Biochemist: The target is a winged helix-turn-helix transcriptional regulator from unclassified Theionarchaea, possibly just one domain of it: MKNLFLNEKKALVMMNLLSGADYIRHIAESSNTMYPHALQTLKLLEKKGYVNSAKEGRIRMYQLTEEGEKVASLIQELWELTQNQEVK

The starting minibinder is: SAEEIAIYERMAEALTEGQLETVLEILRSFLREAPNRPSVTPEDVRRVRVMRTVLRRVLARKRAERLATGEPPSQ

A model of the two together, with the target as the first chain:
Amino acid sequence: MKNLFLNEKKALVMMNLLSGADYIRHIAESSNTMYPHALQTLKLLEKKGYVNSAKEGRIRMYQLTEEGEKVASLIQELWELTQNQEVK
Amino acid sequence: SAEEIAIYERMAEALTEGQLETVLEILRSFLREAPNRPSVTPEDVRRVRVMRTVLRRVLARKRAERLATGEPPSQ
């Protein structure tokens, strides 16, 4: 499965959050993104209203807002279209 | 295909102008980097170009409709 958005931190982070709320170290690893860049991306997405966060115990969890889910879903659809071409 | 275009239009219609601009930035970045990625095929590029065209058309329509109703831009 090829990753067409490998250099697009916003897209990778948002697509990974479609699976549910997550914490920053896992988000960085799952998005193939360095921790500082993942943090910058999450802060940008929070300012745009696409992500929010809350503490669950000692860990801050990030999740998509309703508006963020709309954007992430479109990005996911784009990604899936390019993969289906390789299968035939 | 016309069916895929209609799907993209419907999904784009659910987005605000700002959200559409964010997705368009992502598509532009993909197209800029595509020559540097051997796994990206010419068909991938053509499809993303179609998506970019559709999203730009929807954004332009939303902007025109907002101006026609007299609504000020959100600031």
């Amino acid at each position: 499965m090829k990753n067409l958005f490998l250099n697009e931190k916003k897209a990778l982070v948002m697509m990974n959050l479609l699976s549910g709320a997550d914490y920053i170290r896992h988000i960085a690893e799952s998005s193939n993104t360095m921790y500082p860049h993942a943090l910058q991306t999450l802060k940008l997405l929070e300012k745009k209203g696409y992500v929010n966060s809350a503490k669950e115990g000692r860990i801050r969890m990030y999740q998509l807002t309703e508006e963020g889910e709309k954007v992430a879903s479109l990005i996911q659809e784009l990604w899936e279209l390019t993969q289906n071409q390789e299968v035939k | 295909s016309a069916e895929e275009i209609a799907i993209y239009e419907r999904m784009a219609e659910a987005l605000t102008e700002g959200q559409l601009e964010t997705v368009l930035e992502i598509l532009r970045s993909f197209l800029r980097e595509a020559p540097n990625r051997p796994s990206v095929t010419p068909e991938d590029v053509r499809r993303v170009r179609v998506m970019r065209t559709v999203l730009r058309r929807v954004l332009a329509r939303k902007r025109a409709e907002r101006l026609a109703t007299g609504e000020p831009p959100s600031q």

Structural biologist: Every structure and binding outcome here is computed rather than measured.

Biochemist: The first candidate is Q19W. The binder's Q19, in helix 2, rests against target Y50 and V71 and hydrogen-bonds to target E67, including its backbone. What happens to the bound state?

Structural biologist: It is predicted to be destabilised, and no reliable pose emerges. Tryptophan is probably too bulky here and poorly placed to replace those hydrogen bonds. The starting design remains our reference, the one to beat.

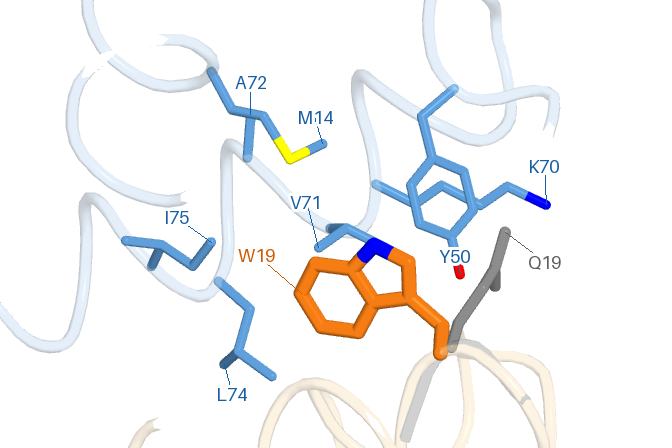
Q19W laid onto the earlier pose near target Y50, K70, V71 and L74, with the old side chain gray, the new one orange and target residues blue. Throughout, dashed lines are the polar contacts of just the one model drawn; the discussion ignores those that don't recur across predictions.

Biochemist: How does Q19R, replacing the same glutamine, stack up against the reference?

Structural biologist: Behind it in the predictions, with an uncertain pose. Arginine could in principle pair with target E67, but its length may be hard to accommodate.

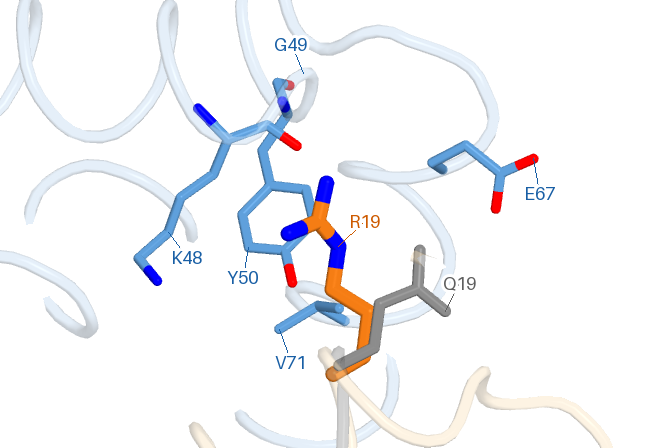
Q19R laid onto the earlier pose near target Y50, E67 and V71.

Biochemist: The binder's loop residue S39 only grazes target K2. What would you expect S39A to do to binding strength?

Structural biologist: Probably nothing. Alanine grazes K2 too, so the hydroxyl seems to contribute little.

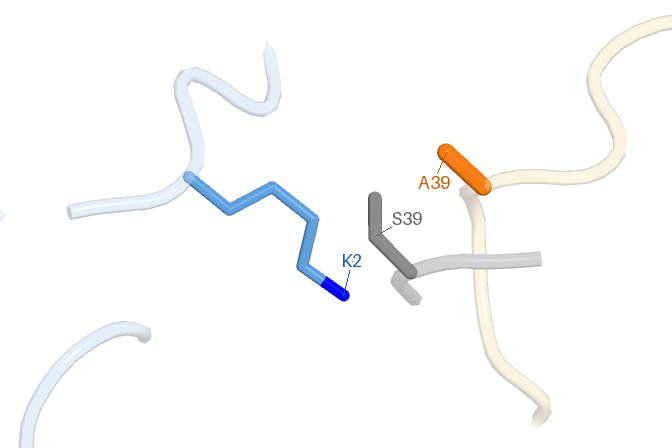
S39A beside target K2.

Biochemist: Q19D puts an acid where glutamine meets target Y50, E67 and V71. How would you characterise its impact on the bound state?

Structural biologist: The modelled stability is about unaltered. Aspartate touches the same residues and hydrogen-bonds to Y50, but brings its negative charge close to E67. A good fit may offset that repulsion.

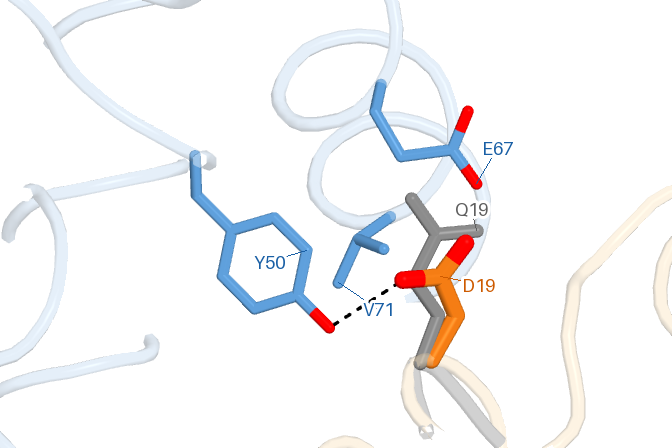
Q19D with target Y50, E67 and V71.

Biochemist: The binder's R37, in a loop, brushes target N3, L4, L6 and N7. Where does R37K stand against the reference?

Structural biologist: Roughly level, as computed. Lysine settles against N7 and keeps the positive charge, so arginine itself seems unnecessary here.

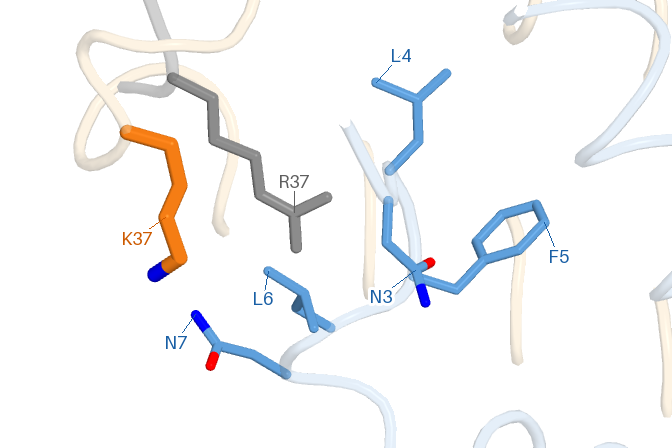
R37K near target N3, L4, L6 and N7.

Biochemist: The binder's L15, in the loop before helix 2, lies against target K70 and L74. What should L15D do to binding?

Structural biologist: Probably weaken it, and the prediction cannot place the binder reliably. Leucine can cover L74 and the hydrocarbon stem of K70. Aspartate likely pushes charge into that greasy contact, at a cost the nearby lysine does not repay.

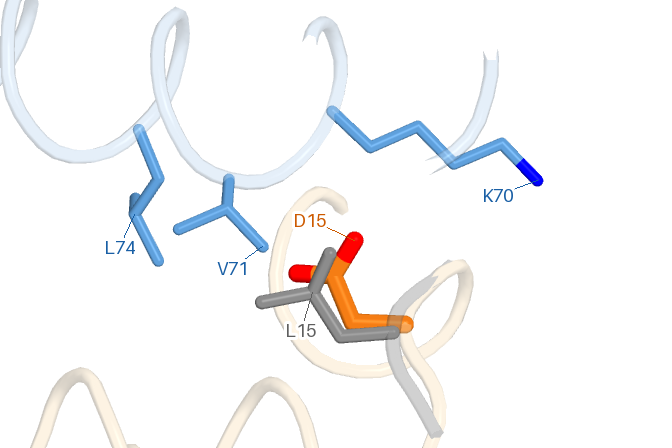
L15D laid onto the earlier pose near target K70, V71 and L74.

Biochemist: Q19N shortens the amide facing target Y50, E67 and V71. How does the bound state respond?

Structural biologist: It is predicted to be about as stable. Asparagine hydrogen-bonds to Y50 and E67, adds a backbone hydrogen bond with Y50, and still touches V71. Elsewhere, binder I26 loses target F5, so gains and losses may cancel.

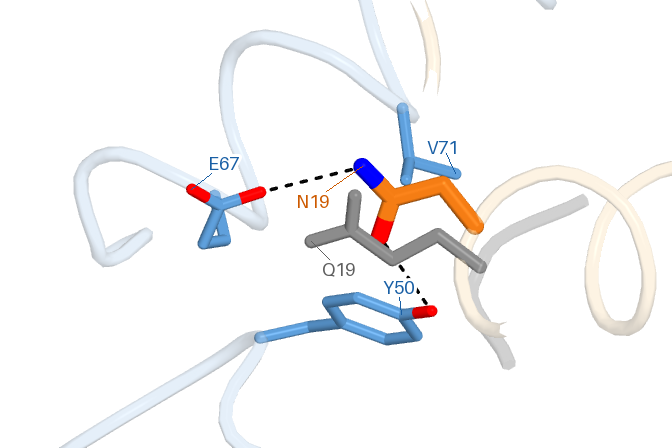
Q19N with target Y50, E67 and V71.

Biochemist: The binder's E33, in helix 2, just reaches target N7. How does E33L compare with the reference?

Structural biologist: About even on predicted binding. Leucine leans on N7, but a polar asparagine probably offers a hydrophobic side chain little reward.

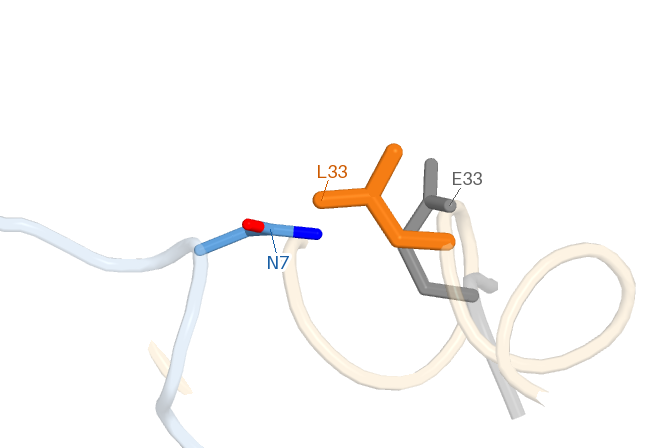
E33L beside target N7.

Biochemist: The binder's L27, also in helix 2, makes glancing contact with target L78. What do you expect from L27D?

Structural biologist: Probably weaker binding, and the modelled pose is doubtful. Losing so light a contact hardly explains that. Aspartate may bury a charge near L78 or unsettle the binder's own core.

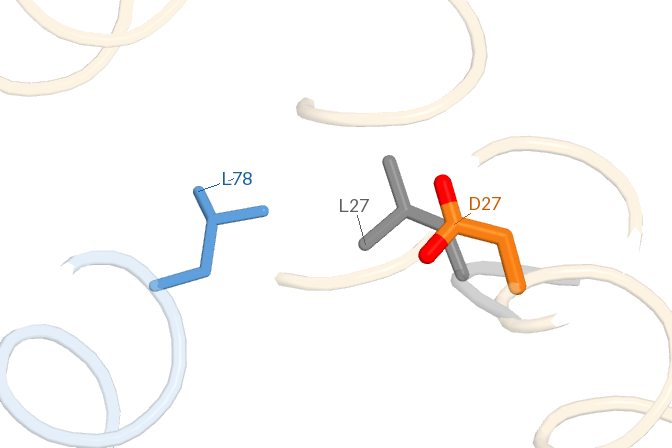
L27D beside target L78.

Biochemist: Q19K swaps the glutamine that hydrogen-bonds to target E67 for lysine. What is the impact on the bound state?

Structural biologist: It is predicted to be destabilised, with no dependable pose. Tryptophan, arginine and lysine all fall behind while aspartate and asparagine hold level, suggesting that size matters more here than complementary charge.

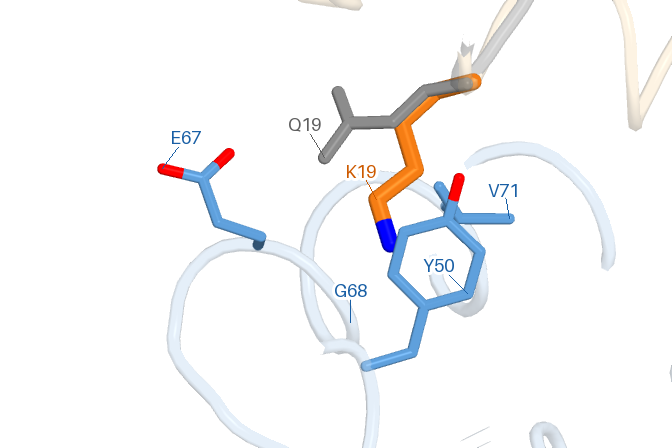
Q19K laid onto the earlier pose near target Y50, E67 and V71.

Biochemist: The binder's F30, in helix 2, sits against target L4 and F5. How does F30V stack up?

Structural biologist: Ahead of the reference in the predictions. Valine keeps both contacts, and the binder's loop residue V40 now reaches L4. The smaller hydrophobic side chain may let the surfaces close together. F30V is carried forward as the new reference.

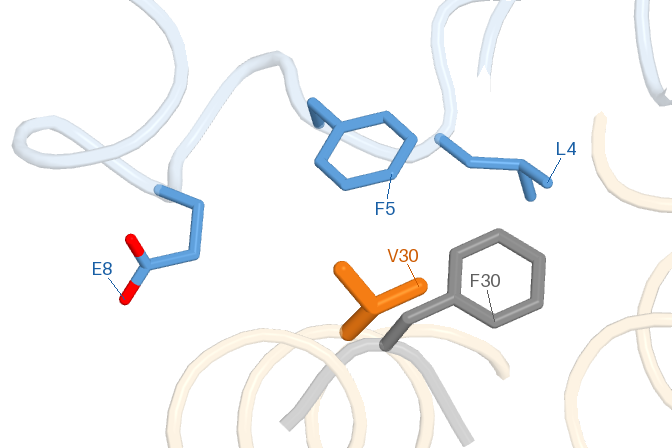
F30V with target L4, F5 and E8.

Biochemist: The binder's loop residue T16 has no consistent target contact. What would T16R do to binding strength?

Structural biologist: It is expected to weaken it greatly, leaving no trustworthy pose. The contacts don't explain this. Perhaps arginine crowds the area near target E67, or threonine is needed to cap the start of helix 2.

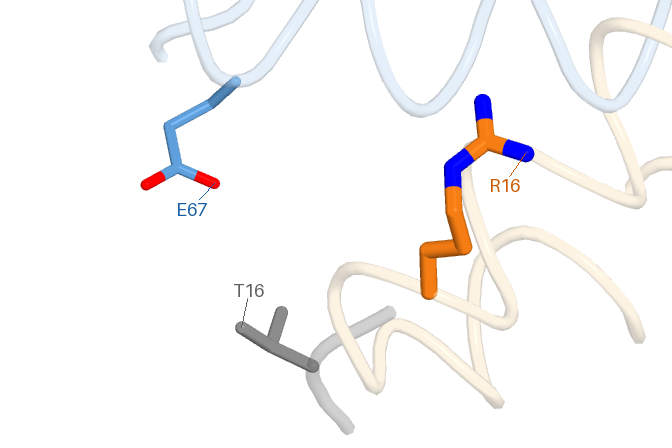
T16R laid onto the earlier pose near target E67.

Biochemist: The binder's R47, in helix 3, hydrogen-bonds to the backbone of target L81. How does R47V affect the bound state?

Structural biologist: Its computed stability hardly changes. Valine nestles against L81, and binder Y8 gains contact with target E77, which may make up for the lost hydrogen bond. We keep R47.

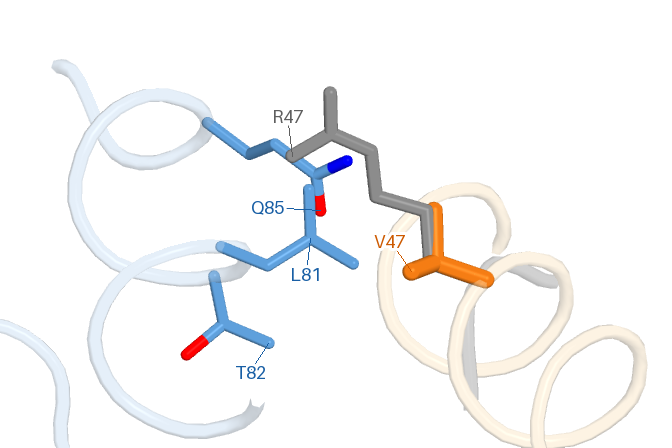
R47V near target L81, T82 and Q85.

Biochemist: E33Q removes the charge from the binder residue skimming target N7. How does that candidate compare?

Structural biologist: Roughly level with the reference, by prediction. Glutamine skims N7 too. Binder R47 gains target T82, while binder S29 and V30 lose packing against target E8 and L4, respectively. With leucine also neutral, the charge here seems unimportant.

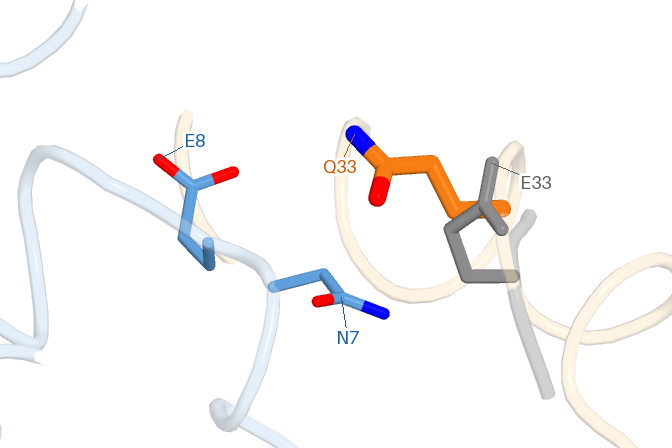
E33Q near target N7 and E8.

Biochemist: Q19S puts serine in place of the glutamine contacting target Y50, E67 and V71. What should that do to binding?

Structural biologist: It is predicted to strengthen it greatly. Serine hydrogen-bonds to Y50 and E67, and also makes a backbone hydrogen bond with Y50. Nearby, binder M11 gains target S73, binder L15 gains target V71, and binder A14 forms a backbone hydrogen bond with target K70.

Asparagine makes similar bonds at position 19 without a gain, albeit in the F30 background. Serine's advantage is therefore probably its smaller size, which could let the neighbours draw closer. The reference becomes F30V/Q19S.

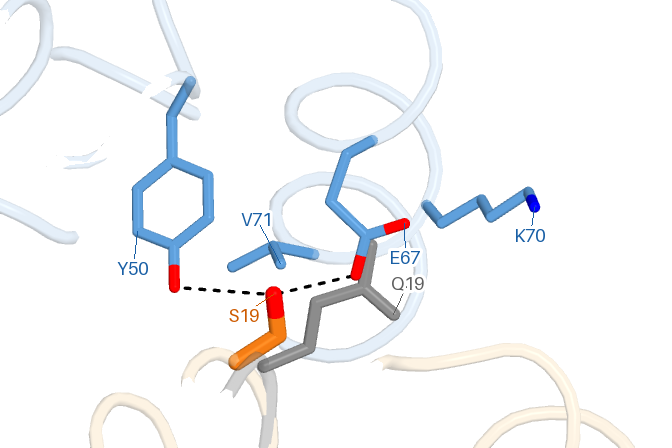
Q19S with target Y50, E67, K70 and V71.

Biochemist: S39D adds an acid to the binder loop that grazes target K2. How would you characterise its effect on the bound state?

Structural biologist: The modelled complex is stabilised. Aspartate only brushes target N3, while binder I7, in helix 1, gains target E77. That doesn't clearly explain the improvement. Since alanine was neutral earlier, the charge may suit the target's lysine-bearing N-terminus, but no salt bridge appears. The reference is now F30V/Q19S/S39D.

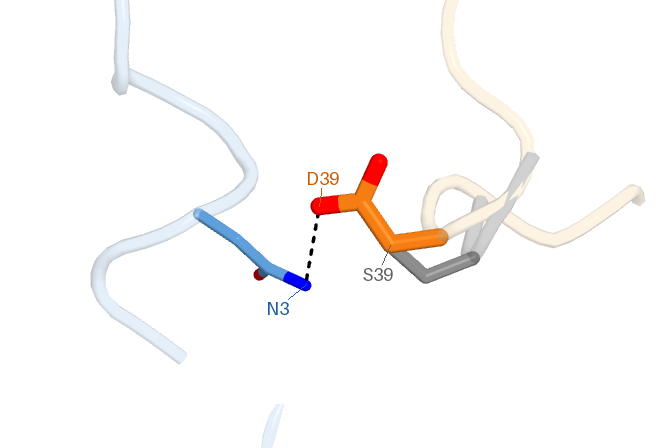
S39D near target N3, with the old binder laid onto the new pose.

Biochemist: The binder's G18, early in helix 2, makes faint contact with target Y50. Where does G18L stand against the reference?

Structural biologist: Far behind on predicted binding. The pose shifts and leucine finds no stable partner. In helix 1, binder E4 and Y8 lose target L81, and binder I7 loses target E77. The close approach beside Y50 probably leaves no room for leucine.

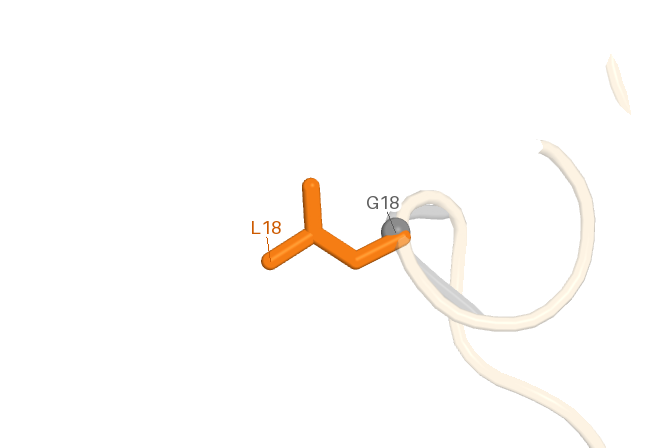
G18L, with the old binder laid onto the new pose and no target residue close enough to be drawn.

Biochemist: L27V shortens the binder leucine that lightly touches target L78. What would you expect for binding strength?

Structural biologist: Probably little change. Valine rests against L78, binder I26 gains target I75, and binder E33 and R37 gain target L4. However, binder E4, I7 and R37 lose target L81, E77 and L6, respectively. Set beside the aspartate result, this suggests that position 27 needs hydrophobic character more than a particular shape. L27 stays.

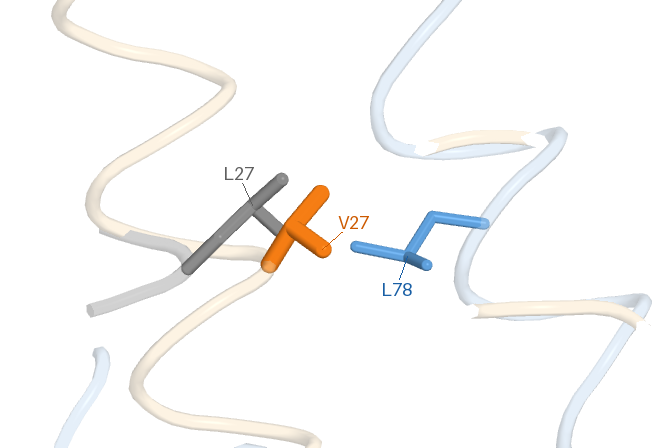
L27V beside target L78.

Biochemist: The binder's V23, in helix 2, contacts target L74. What does V23I do to the bound state?

Structural biologist: It is predicted to be essentially unaltered. Isoleucine keeps L74 and also reaches target V71, so the extra methylene seems to fit without adding much. V23 stays.

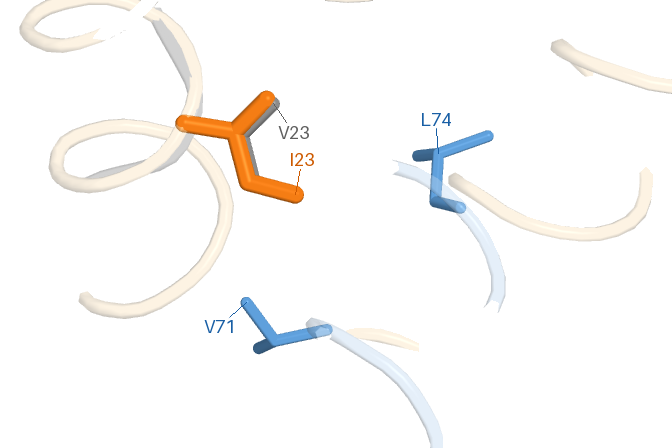
V23I with target V71 and L74.

Biochemist: Which design comes out best overall?

Structural biologist: Q19S/F30V/S39D, which has a confidently modelled interface and is predicted to bind far better than the start.

Its sequence is: SAEEIAIYERMAEALTEGSLETVLEILRSVLREAPNRPDVTPEDVRRVRVMRTVLRRVLARKRAERLATGEPPSQ

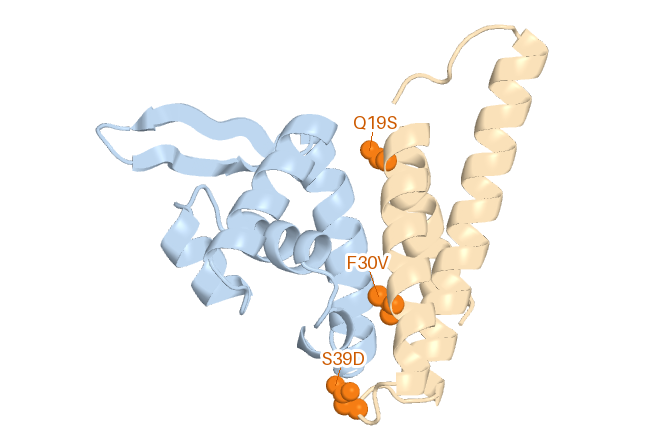
The whole final complex, with the target pale blue, the binder pale orange and side chains that differ from the start shown as orange spheres.

Biochemist: So what does this target want from a binder?

Structural biologist: The predictions favor hydrophobic cover along the target helix bearing V71, L74, L78 and L81, supplied by binder Y8, M11, L15, V23, V48, M51 and L55. Binder I26, V30 and V40 extend that cover to the target's L4 and F5 patch, where valine at position 30 does better than phenylalanine. Many of these positions are not mutated here, so their roles rest on modelled contacts alone.

Around target Y50 and E67, the predictions favor small side chains: glycine at binder position 18, and hydroxyls at 16, 19 and 22, which all form hydrogen bonds in the final model. Serine at 19 gives the clearest gain. Binder S29 hydrogen-bonds to target E8, and aspartate at binder position 39 helps for uncertain reasons. Binder positions 23, 33, 37 and 47 tolerate the substitutions tried.

What the predictions disfavor is aspartate in place of the binder's leucines at 15 and 27, and long or bulky side chains at 16, 18 and 19, even when a positive charge looks like a natural partner for target E67.